User: The target is a TNase-like domain-containing protein from Oscillatoriales: MKMKVAFITDGDTIGVICPSQFEGNKRLRLVGIDCPERKSVEGQIARDYTYSLCPPNQEIKVVLVTGDRHWGRLVGAVYIEEGIYVNELIVSAGWARAVPEFQIQTPQWERIVKAEEWAKRRKLGIWAEGANSRGSQYK

The starting nanobody is: QVQLQESGGGLVQAGGSLRLSCAASGNISSIDNMGWYRQAPGKEREFVAGIVLRYTYYADSVKGRFTISRDNAKNTVYLQMNSLKPEDTAVYYCAANDPLKLEDYWGQGTQVTVSS

Here is the predicted structure of the unmutated complex.
Amino acid sequence: MKMKVAFITDGDTIGVICPSQFEGNKRLRLVGIDCPERKSVEGQIARDYTYSLCPPNQEIKVVLVTGDRHWGRLVGAVYIEEGIYVNELIVSAGWARAVPEFQIQTPQWERIVKAEEWAKRRKLGIWAEGANSRGSQYK
Amino acid sequence: QVQLQESGGGLVQAGGSLRLSCAASGNISSIDNMGWYRQAPGKEREFVAGIVLRYTYYADSVKGRFTISRDNAKNTVYLQMNSLKPEDTAVYYCAANDPLKLEDYWGQGTQVTVSS
Repeated sequence: MKMKVAFITDGDTIGVICPSQFEGNKRLRLVGIDCPERKSVEGQIARDYTYSLCPPNQEIKVVLVTGDRHWGRLVGAVYIEEGIYVNELIVSAGWARAVPEFQIQTPQWERIVKAEEWAKRRKLGIWAEGANSRGSQYK
Repeated sequence: QVQLQESGGGLVQAGGSLRLSCAASGNISSIDNMGWYRQAPGKEREFVAGIVLRYTYYADSVKGRFTISRDNAKNTVYLQMNSLKPEDTAVYYCAANDPLKLEDYWGQGTQVTVSS
């Protein structure tokens, strides 16, 4: 399903426009991943990273998760040009964790897990040793 | 492919300063993250400092003493190391990471030795 990015709320949540399916802007949660809280330094970096991939007016392809959420948010996998999987890329860049609770709903889950392992091994982003030694808590 | 070249290592007395440089060349258009790592003899390689977009972040052991910066015109990343301690003695490596291709690139390393 094609959509257009309206705004970026945080690293794992964006505003979208779907001209043929929904009126107005909807919030879309990136399925299967979890970014740091927006208020934290890491959360601000994660938000800006997602912004660099999906700036406002960017056309995106969304694979929606079946079943409605009680909160009125869309949940899905986001792809940009040439099938670049945005959910995976945020994880491999070290700015999101894989969320095993959503394994069944998450397209190409094995890629998300490998992306997380790749980022962890290299201590990228949220996996930096300093973050761990500070006793950082992701929310 | 990407090539990284470190420079600026050497011997310095405790309390002194050094500035490391890492020049990047080659196909760098997809490189999102650059940083510095270090490895002391008999220890695991550990993160020191990183830069992504306009943000910098540091290991707790160096926060307040080290500063990472980037000169985009020169494709060069710097590590300014102040208030050096003997425990900072290590080989320092520059790294660049391509999360789209799941590839990383490393320099050859530059030795930093801090004497008491």

Where do they meet?

Advisor: The site is mostly helical, including target Ile45, Asp48, Tyr49, Leu89, Ser92, Ala93, Trp118 and Arg122, with loop residues such as Trp95 and Leu124. Numbering is sequential along each chain, not an antibody scheme. All structures and outcomes here are in silico predictions from a model, not measurements.

User: Taking this binder as the baseline, what does Pro99Phe in CDR3 do?

Advisor: The calculation disfavors it. Binder Pro99 rests against target Leu89, Ser92 and Ala93, and its backbone hydrogen-bonds to Ser92. The variant has no reliable pose, so crowding by the larger ring is only an inference.

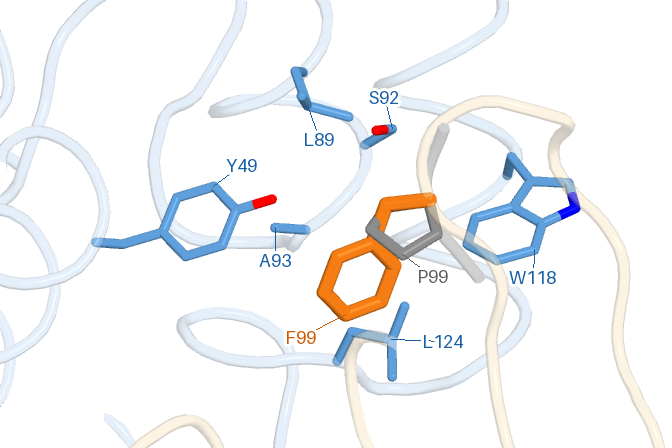
Pro99Phe near target Leu89, Ser92 and Ala93, with the old side chain gray, the new one orange and target residues blue. Dashes in these pictures mark polar contacts in a single prediction; some don't hold up in repeat predictions, and the text doesn't count them.

User: And Tyr55Val, in CDR2?

Advisor: It is predicted to bind far more weakly. Binder Tyr55 lies against target Ile45 and Asp48 and hydrogen-bonds to the latter. Valine is short and has no side-chain donor, which may be why no dependable pose emerges.

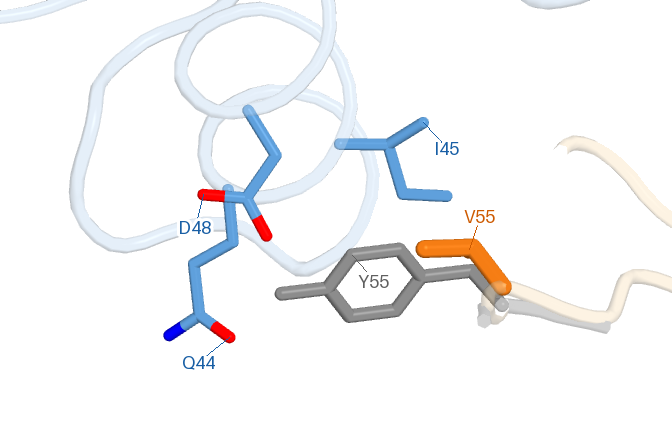
Tyr55Val overlaid on the baseline pose, beside target Ile45 and Asp48.

User: How does Pro99Met fare?

Advisor: It underperforms badly in silico. The model cannot place this variant with confidence. Methionine is flexible, but perhaps too long for proline's spot against target Ser92 and Ala93.

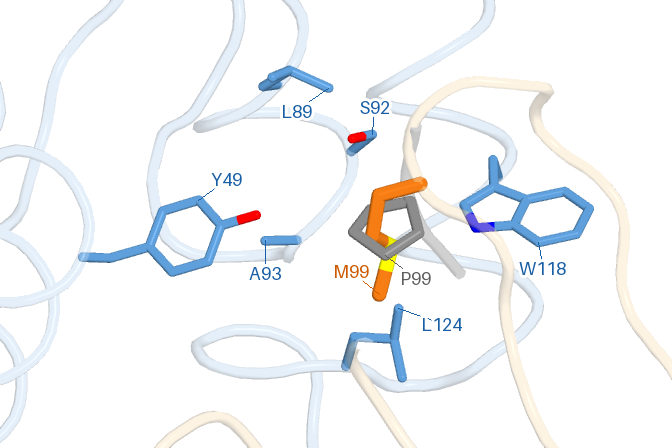
Pro99Met near target Leu89, Ser92 and Ala93.

User: What about Tyr55Arg?

Advisor: The modelled interaction gets much weaker. Arginine could in principle replace tyrosine's hydrogen bond to target Asp48 with a salt bridge, but there is no trustworthy pose to show what happens.

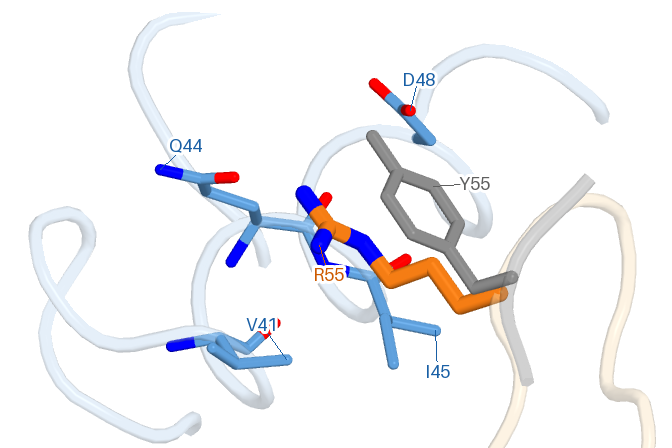
Tyr55Arg overlaid on the baseline pose, beside target Ile45 and Asp48.

User: Next door, Arg54Lys?

Advisor: The prediction is essentially unchanged, so the baseline keeps arginine. Both positive side chains form a salt bridge with target Asp48.

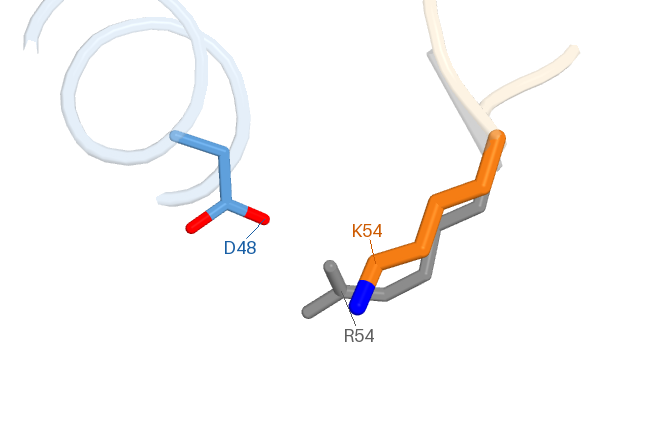
Arg54Lys beside target Asp48.

User: What happens with Pro99Gly?

Advisor: The calculation strongly disfavors it, and the pose is uncertain. Glycine removes the ring that meets target Leu89, Ser92 and Ala93, and may leave the loop too flexible.

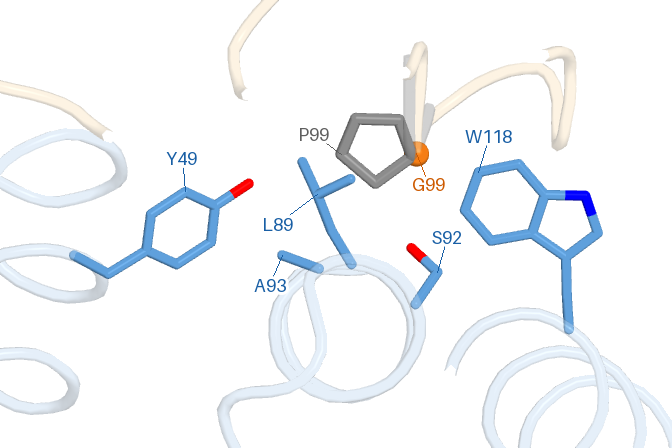
Pro99Gly near target Leu89, Ser92 and Ala93.

User: And Arg54Tyr?

Advisor: It performs about as well in silico and is not kept. The salt bridge to target Asp48 disappears, and tyrosine finds no lasting partner. Elsewhere, binder Leu100 loses touch with target Leu89, and binder Asp60 nears the similarly charged target Glu129. The bridge appears dispensable.

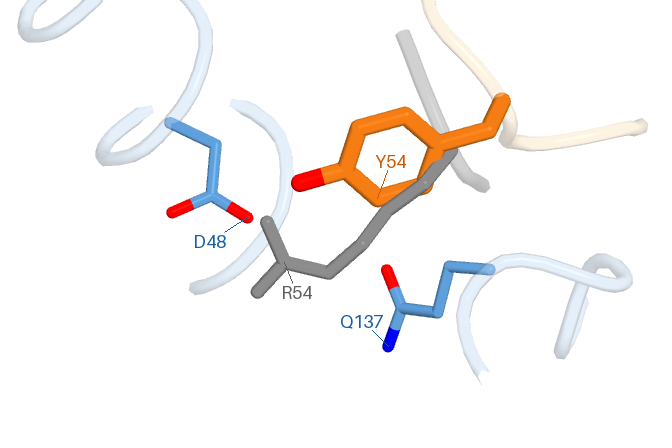
Arg54Tyr with target Asp48 and Gln137.

User: What does Asn33Gln do in CDR1?

Advisor: It is predicted to bind more tightly and becomes the baseline. Binder Asn33 only grazes target Ala93, whereas glutamine hydrogen-bonds to that residue's backbone. One extra methylene probably brings the amide within reach.

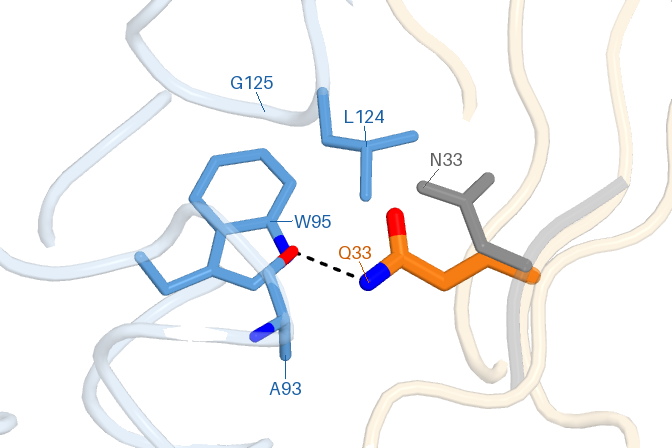
Asn33Gln near target Ala93 and Trp95.

User: On that baseline, what about Pro99Ser?

Advisor: The modelled interaction gets stronger, and the swap carries forward. Serine keeps proline's backbone hydrogen bond to target Ser92 and its contact with Ser92 and Ala93, but leaves Leu89. Binder Tyr57 gains contact with target Arg134, and binder Asn97 with target Trp118. Binder Asp60 adds a hydrogen bond to target Ser133, while binder Asp32 sits less closely against target Tyr49. A small side chain may let the loop settle differently without glycine's looseness.

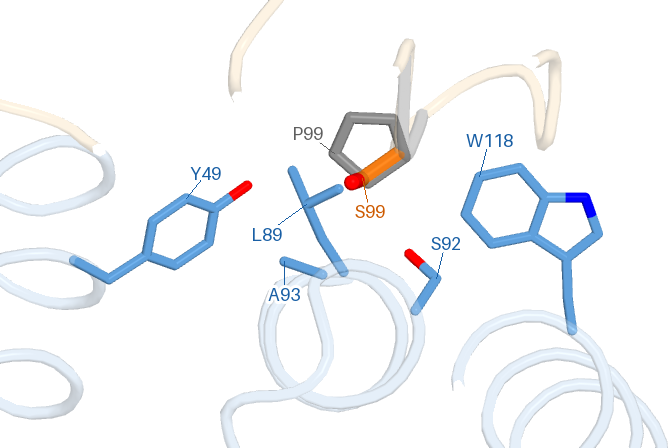
Pro99Ser near target Leu89, Ser92 and Ala93.

User: How about Asn97Phe, also in CDR3?

Advisor: It outperforms the baseline by a wide margin in silico and replaces it. Binder Asn97 touches target Trp118 and Leu124; phenylalanine keeps both and reaches Arg122. An aromatic ring likely suits this patch of indole, leucine and arginine's hydrocarbon stem better than a polar amide does. Binder Gln33 also gains a hydrogen bond to target Trp95, while binder Asp60 loses its bond to target Ser133.

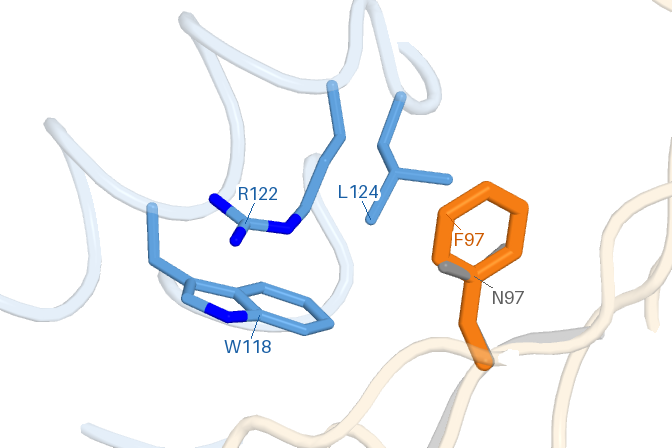
Asn97Phe among target Trp118, Arg122 and Leu124.

User: And Glu103Leu in the same loop?

Advisor: The calculation is indifferent, so glutamate stays. Either side chain merely brushes target Trp118, so the added hydrophobicity probably has little to work with.

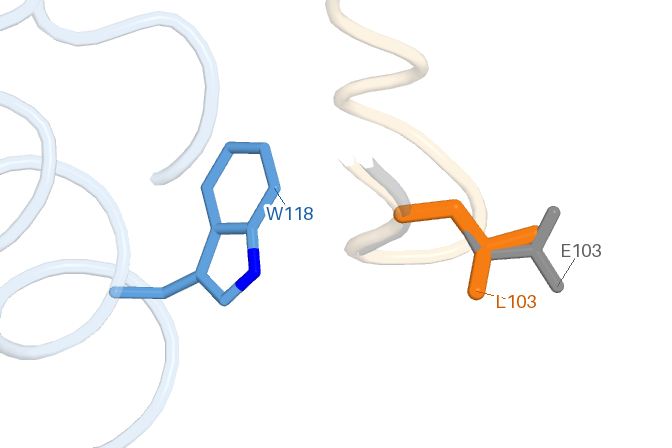
Glu103Leu near target Trp118.

User: What does Tyr55Arg do on the present baseline?

Advisor: Predicted binding holds about level, and tyrosine is retained. Arginine preserves the contact with target Ile45 and trades the hydrogen bond to Asp48 for a salt bridge. Binder Leu53 shifts from target Tyr49 toward Ser52. This swap is very costly in the starting design, so the intervening changes may together anchor the binder well enough to tolerate it.

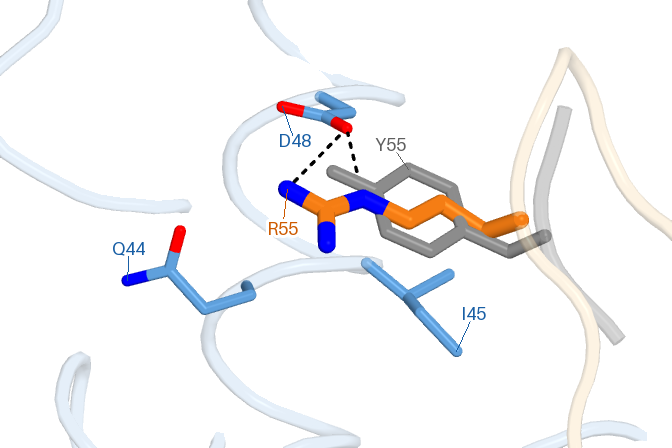
Tyr55Arg beside target Ile45 and Asp48.

User: What about Gln33Pro?

Advisor: The variant is predicted to bind much more weakly. Proline cannot donate hydrogen bonds, and glutamine's bonds to target Ala93 and Trp95 give way to glancing contact with Ala93 and Leu124. Binder Asp32 also loses its hydrogen bond to target Tyr49, though binder Tyr57 gains contact with target Ala128. The lost CDR1 bonds probably explain the drop.

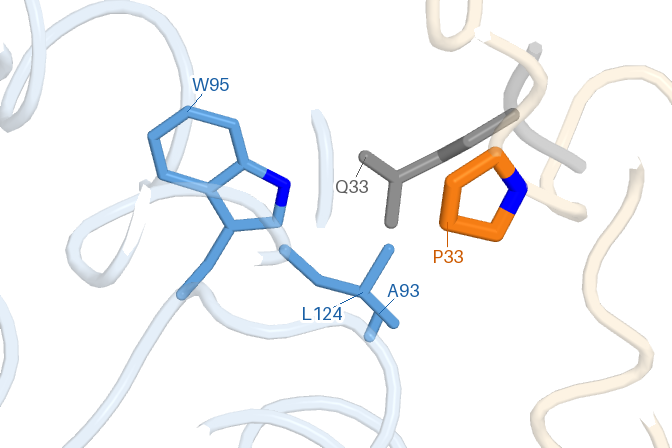
Gln33Pro near target Ala93, Trp95 and Leu124.

User: And Tyr58Arg, in CDR2?

Advisor: The modelled interaction hardly changes, and the baseline stands. Like tyrosine, arginine only skims target Glu129, forming no salt bridge despite the opposite charge.

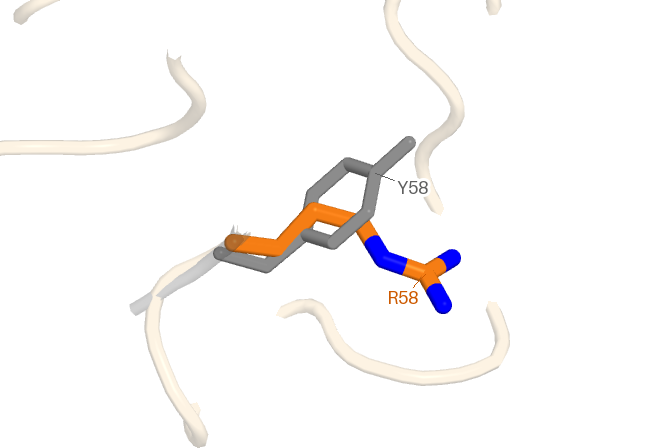
Tyr58Arg, with no target residue close enough to draw.

User: How does Ser99Ile fare?

Advisor: It is disfavored by the calculation. Isoleucine retains serine's contacts with target Ser92 and Ala93, including the backbone hydrogen bond, and adds Leu89 and Trp118. However, binder Gln33 loses its bond to target Trp95. The branched bulk may nudge the neighboring loop, so more contact need not mean a better fit.

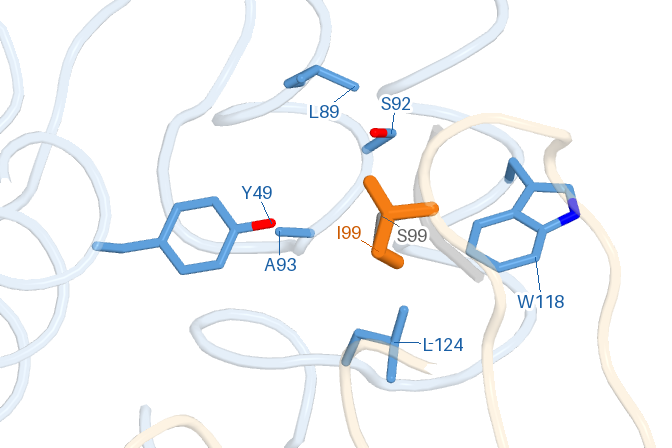
Ser99Ile near target Leu89, Ser92, Ala93 and Trp118.

User: Which design comes out best overall?

Advisor: The one combining Asn33Gln, Pro99Ser and Asn97Phe, which has a confident modelled interface and is predicted to bind far more tightly than the start: QVQLQESGGGLVQAGGSLRLSCAASGNISSIDQMGWYRQAPGKEREFVAGIVLRYTYYADSVKGRFTISRDNAKNTVYLQMNSLKPEDTAVYYCAAFDSLKLEDYWGQGTQVTVSS

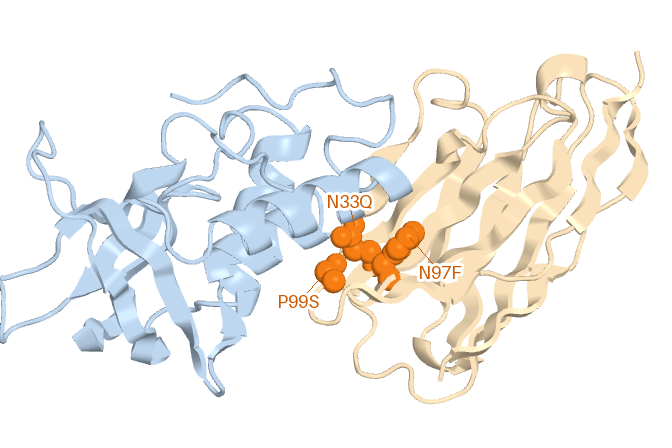
The final complex, with the target pale blue, the binder pale orange and side chains differing from the start as orange spheres.

User: What does this target want from a binder?

Advisor: The predictions favor an aromatic ring at binder position 97, against target Trp118, Arg122 and Leu124, and glutamine at 33, hydrogen-bonding to target Ala93 and Trp95. At 99 they favor small serine beside target Ser92 and Ala93. Position 55 is best served by a long side chain that covers target Ile45 and bonds to Asp48: tyrosine, or arginine in the improved design only.

Binder Tyr57, Leu100, Leu102 and Asp104 also make contacts, but no variant probes their importance. Positions 54, 58 and 103 tolerate the swaps tried. The predictions argue against bulky residues or glycine at 99, proline at 33 and valine at 55.